The target is a death-on-curing family protein from Chthonomonas.

Target sequence: MEYLTTHDIAWINTVVTGEMQPFNYIALESAMAGQYRYGNSQEVLAQAATFLRRLLFSPPFAKGNRRTALIATLTFLNRNGYRTAVSDEELVRILRDLERGVIDAHQAIEQMVVPAETQIQEDLRIFVQHQCLQHTKALQLALPGD

Starting binder sequence: SKVQRLQAKLFRAHDAPSKEEIKRGAEEAREAAKELGVNLSDLGVRKVVRYGLKKDKNAFMDFMIRLMKRVRRVQRGEPDNPEDDEEN

All structures and effects on binding described here are computed predictions, not measurements.

The first design carries H14E, in helix 1 of the binder, where the histidine rests against target M20. According to the structural model, the mutation greatly decreases binding, and the starting design remains the current lead. No reliable pose emerges, but a plausible explanation is that a charged carboxylate makes a poor neighbour for the nonpolar methionine.

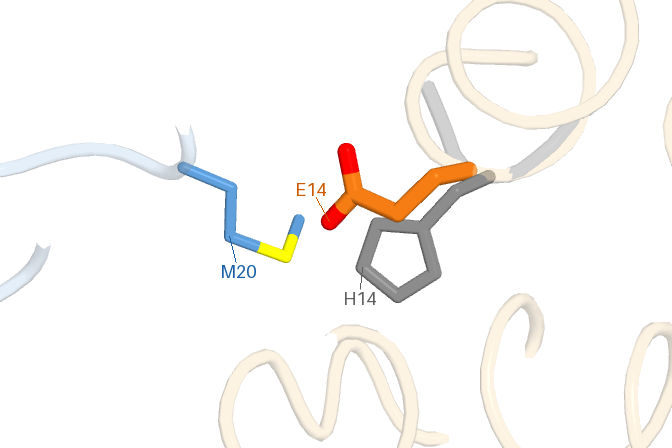
H14E beside target M20, overlaid on the earlier pose, with the old side chain in gray, the new one in orange and the target in blue. The close-ups each come from a single predicted structure, whose polar contacts are dashed; the description keeps to bonds found in a majority of the models.

I65F changes a helix 4 residue that lies against target H7, A10 and F23. If the binder takes on this mutation, its engagement with the target will likely be severely impaired. The model cannot place the variant with confidence. Phenylalanine keeps the hydrophobic character, so its large, rigid ring may simply not fit among these residues.

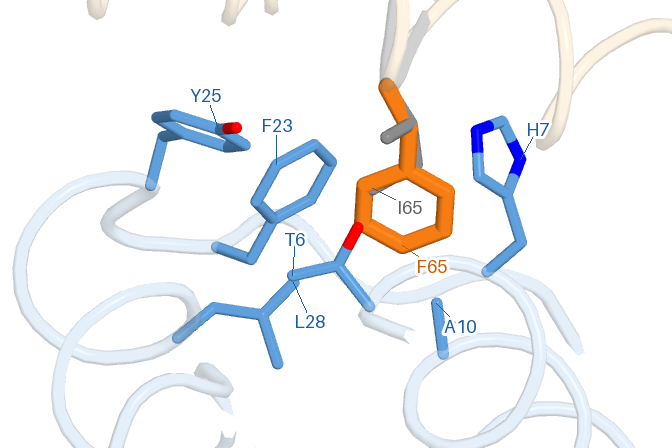
I65F on the earlier pose, with target T6, H7, A10, F23, Y25 and L28.

Q7P removes a helix 1 glutamine that hydrogen-bonds to the backbone of target F23. Benchmarked against the current lead, the variant ranks far lower for predicted binding. Its position on the target is uncertain. Proline cannot supply the side-chain hydrogen bond, and it may also distort the helix.

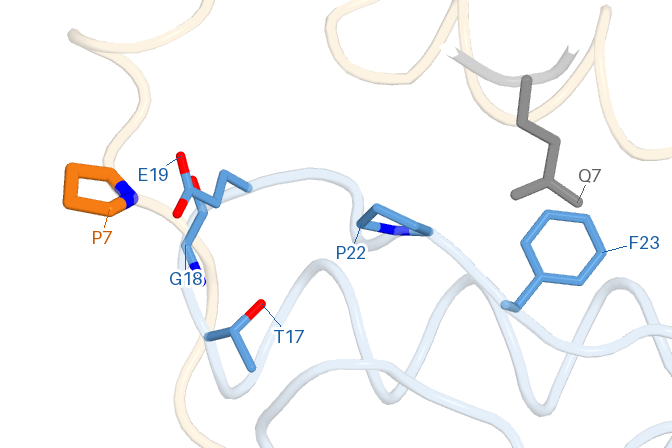
Q7P on the earlier pose, near target T17, G18, E19, P22 and F23.

In helix 4, K57I replaces a lysine that hydrogen-bonds to the backbone of target G18 and leans on M20. In the model, this mutation seems to hurt binding badly, and no dependable complex results. Isoleucine could offer nonpolar contact, but it probably lacks both the reach and the polar tip that suit this spot.

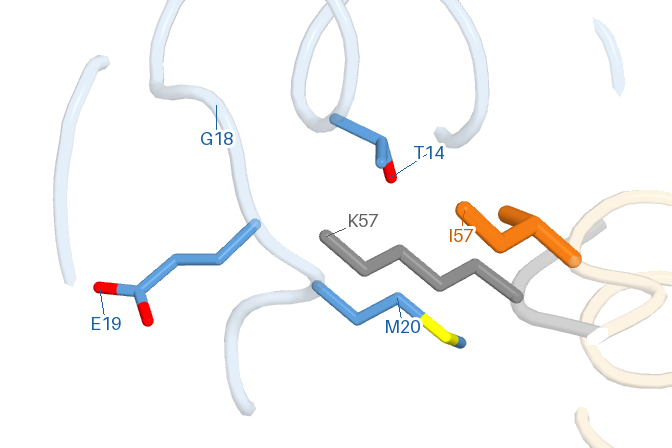
K57I with target T14, G18, E19 and M20.

F11L alters the helix 1 residue that covers the target loop at M20, Q21 and P22. One would expect this variant to bind much more tightly than the current lead, and it takes over that role. The leucine keeps M20 and P22 but gives up Q21, while a backbone hydrogen bond appears between binder N58 and target H7. The smaller side chain may let the binder settle more comfortably against the loop.

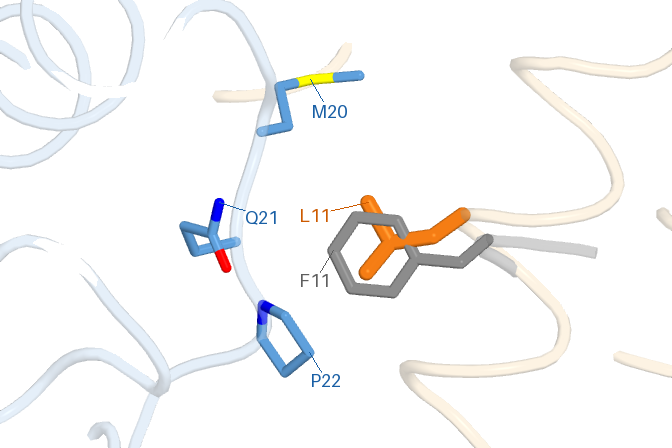
F11L against target M20, Q21 and P22.

With L11 carried forward, the next design introduces D62Q at a helix 4 position touching target H7. The structural model indicates a large decrease in binding and offers no trustworthy pose. Aspartate's short reach and negative charge may suit the neighbouring histidine, although the mutation changes both and cannot show which matters.

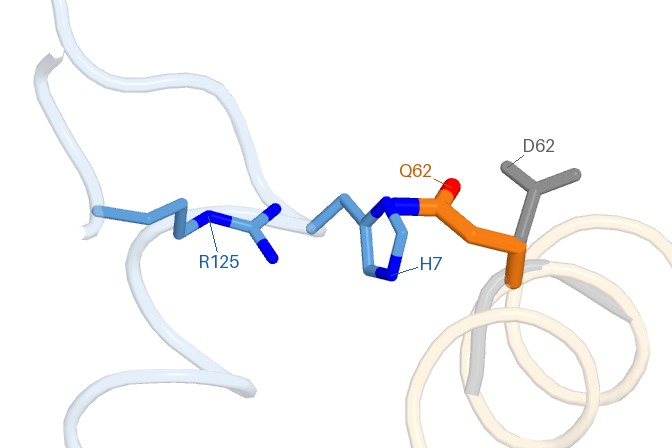
D62Q on the earlier pose, with target H7 and R125.

M61R changes a helix 4 methionine nestled among target H7, A10, W11 and M20. With this mutation, engagement will likely be much weaker, and the variant finds no convincing placement. Methionine can mould itself to this largely nonpolar surface, whereas arginine would presumably bury a charge there.

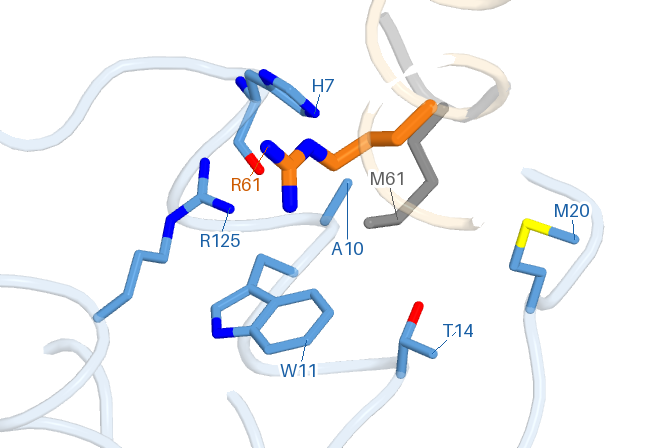
M61R on the earlier pose, among target H7, A10, W11, T14, M20 and R125.

I65L revisits the binder isoleucine, which in the current lead touches target T6, H7 and F23. The variant ranks about equally for predicted binding, so I65 is retained. Leucine keeps these contacts and adds target Y25, but the backbone hydrogen bond between binder N58 and target H7 disappears. An aliphatic side chain of the same size evidently can fit where the aromatic ring seemed not to.

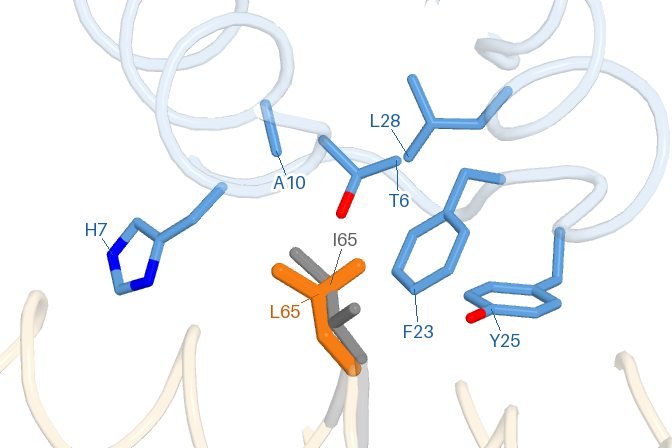
I65L with target T6, H7, A10, F23, Y25 and L28.

Q7D replaces the binder glutamine that now both lies against target F23 and hydrogen-bonds to its backbone. The modelled effect is a heavy loss of binding, with no well-defined pose. Aspartate is polar, but it is shorter and normally cannot donate a hydrogen bond, so, like proline, it probably cannot reproduce the amide's interaction.

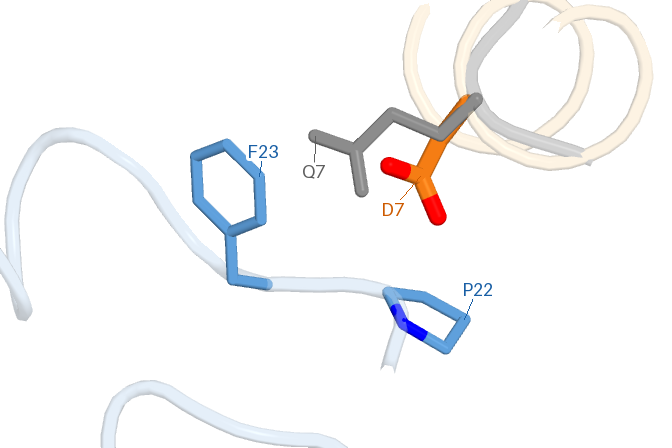
Q7D on the earlier pose, beside target P22 and F23.

M68I affects a helix 4 residue in contact with the aromatic target residues F23 and Y25. This variant is expected to bind far more weakly than the current lead. Isoleucine touches Y25 but no longer F23. Target H7 also gains a hydrogen bond from binder D62, while losing the backbone bond with N58 and its contact with M61. The shorter, branched side chain may be unable to span both rings, shifting the helix as a result.

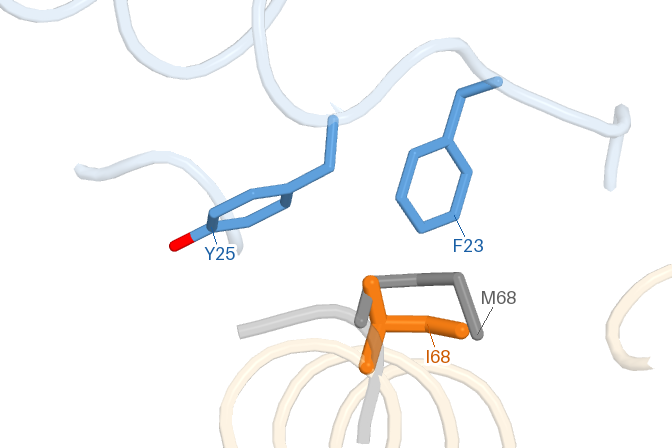
M68I with target F23 and Y25.

I65R puts arginine in place of the binder isoleucine that meets target T6, H7 and F23. According to the model, the mutation sharply decreases binding and leaves the pose unresolved. A long, charged side chain is probably ill suited to a site that accepts isoleucine and leucine.

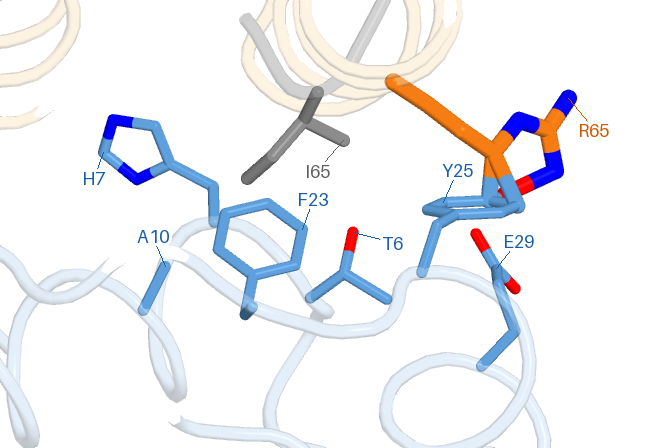
I65R with target T6, H7, A10, F23, Y25 and E29.

Q7V exchanges the binder glutamine, with its packing and backbone hydrogen bond at target F23, for a small hydrophobic residue. Engagement will likely be greatly impaired, and again no reliable complex is obtained. Valine, aspartate and proline are all shorter than glutamine and lack its amide, which suggests that this position depends on reaching the target backbone with the right polar group.

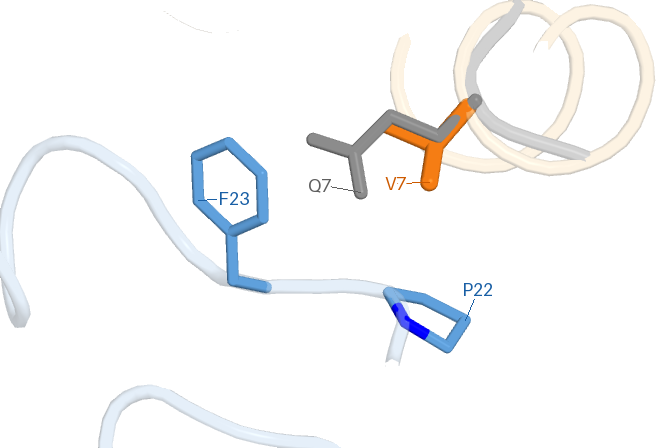
Q7V on the earlier pose, next to target P22 and F23.

I65A trims the binder side chain contacting target T6, H7 and F23 to a methyl group. Against the current lead, the variant ranks far lower for predicted binding and cannot be confidently positioned. Alanine probably leaves a gap, so the site appears to need filling as much as it needs to avoid crowding.

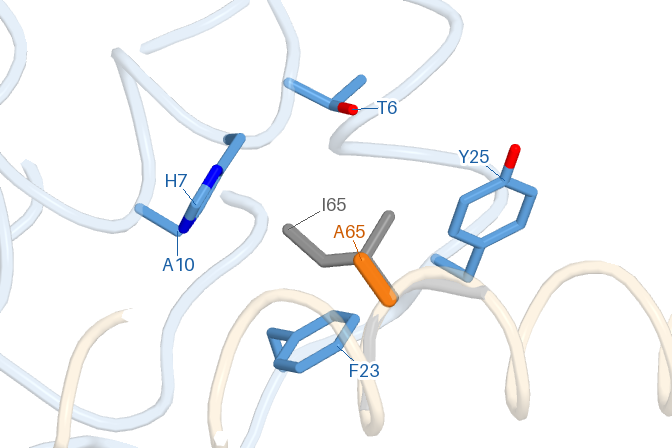
I65A on the earlier pose, with target T6, H7, A10, F23 and Y25.

I65E brings a carboxylate to the same binder position, where isoleucine rests on target T6, H7 and F23. In the prediction, this seems to hurt binding severely. The binder adopts a different pose, in which E65 has no consistent contact with the target. Taken with the arginine result, this suggests that the site disfavors charge of either sign.

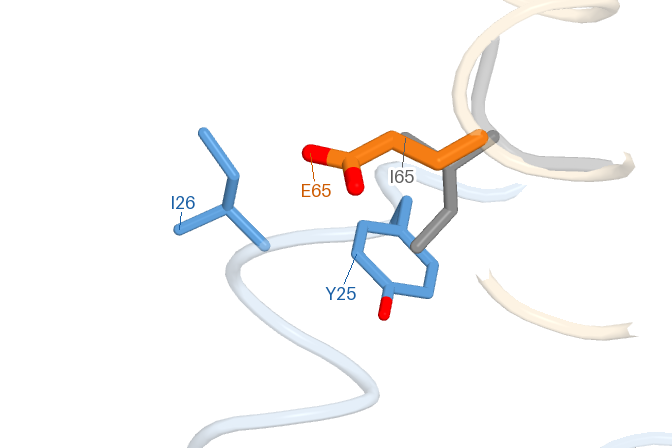
I65E with target Y25 and I26, the earlier binder overlaid on the variant's pose.

M68Y substitutes an aromatic ring for the binder methionine touching target F23 and Y25. One would expect much weaker binding than with the current lead, and the model settles on no clear arrangement. Aromatic rings often pack well together, but here tyrosine, like isoleucine, may lack the slender, flexible shape needed.

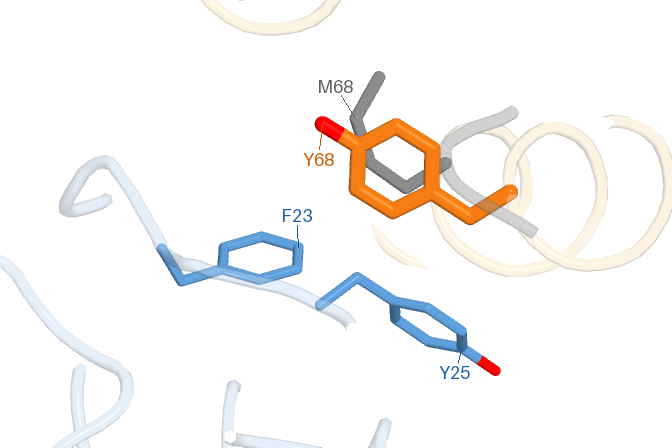
M68Y beside target F23 and Y25.

Further along helix 4, R72H changes a residue that lies against target Y25 and I26. According to the structural model, the mutation increases binding, and this design becomes the current lead. Histidine touches the same target residues, so the contacts alone do not explain the gain. A compact, mostly neutral ring may suit their nonpolar surfaces better than a long, charged chain.

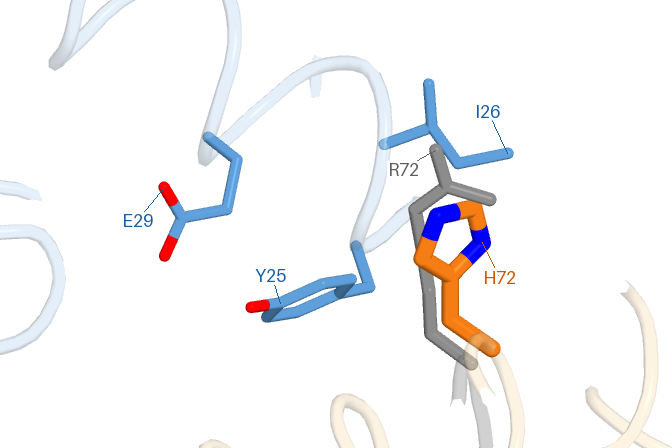
R72H with target Y25, I26 and E29.

On the background of L11 and H72, N58H replaces a helix 4 asparagine that, in this lead, hydrogen-bonds to target R125. If the binder takes on the mutation, its engagement will likely be enhanced, so H58 is carried forward too. The histidine hydrogen-bonds to target H7 and packs against H7, W11 and R125. Its ring probably helps by offering a broader surface while keeping the capacity for polar interaction.

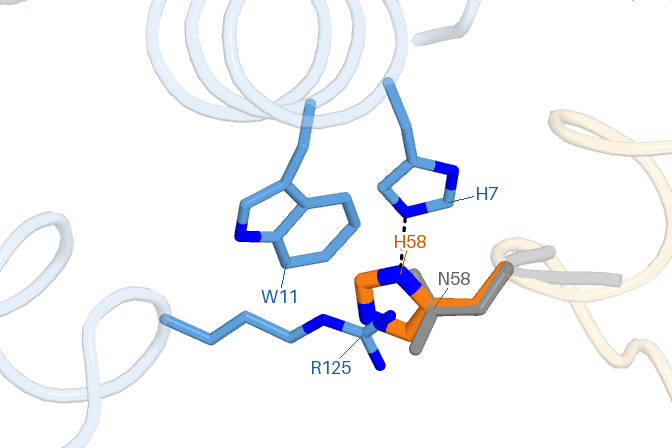
N58H among target H7, W11 and R125.

M68K places lysine where the binder methionine meets target F23 and Y25. Benchmarked against the current lead, the variant ranks far lower for predicted binding, with no credible pose. Lysine is unbranched and flexible like methionine, so its charged tip is the likely difficulty. Together with isoleucine and tyrosine, it points to a need for both nonpolar character and a pliable shape.

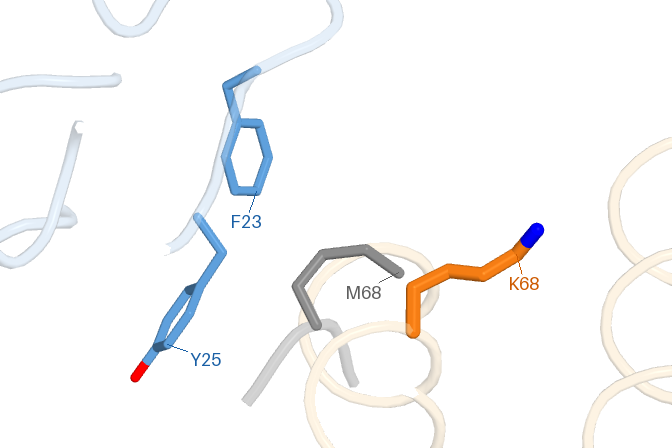
M68K on the earlier pose, with target F23 and Y25.

The best design overall combines F11L, R72H and N58H. It is predicted to bind far better than the starting design, and its interface is modelled with confidence.

Final binder sequence: SKVQRLQAKLLRAHDAPSKEEIKRGAEEAREAAKELGVNLSDLGVRKVVRYGLKKDKHAFMDFMIRLMKRVHRVQRGEPDNPEDDEEN

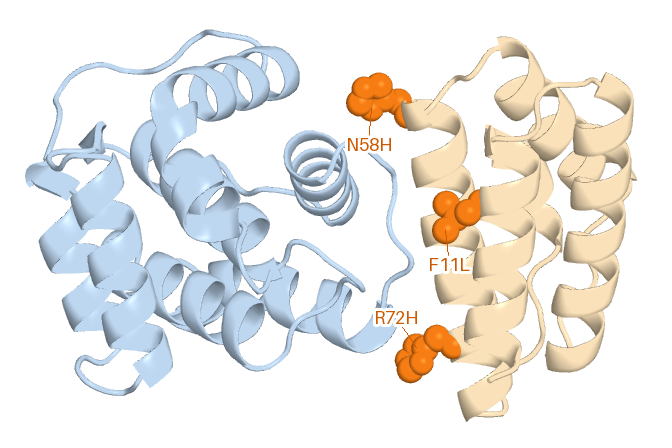
The whole final complex, with the target in pale blue, the binder in pale orange and the side chains that differ from the start as orange spheres.

For this target, the predictions favor a closely fitted nonpolar core on binder helix 4. It has methionine at 61 against target H7, A10, W11 and M20, isoleucine or leucine at 65 against T6 and H7, and methionine at 68 across F23 and Y25. Binder F60, M64 and K69 add packing on target M20, F23 and Y25 respectively, but their importance is untested. Around this core, the predictions favor histidine at 58 by target H7, W11 and R125, aspartate at 62 by H7, and histidine at 72 by Y25 and I26. On helix 1, they favor glutamine at 7 for the backbone of target F23, and leucine over phenylalanine at 11 against M20 and P22.

The predictions argue against the charged residues tried at binder positions 61, 65 and 68, against aromatic rings at 65 and 68, and against alanine at 65 or isoleucine at 68. They also disfavor shortening Q7 or exchanging D62 for glutamine. H14E and K57I are both strongly disfavored in the starting design, so those positions warrant caution even though neither appears among the final contacts.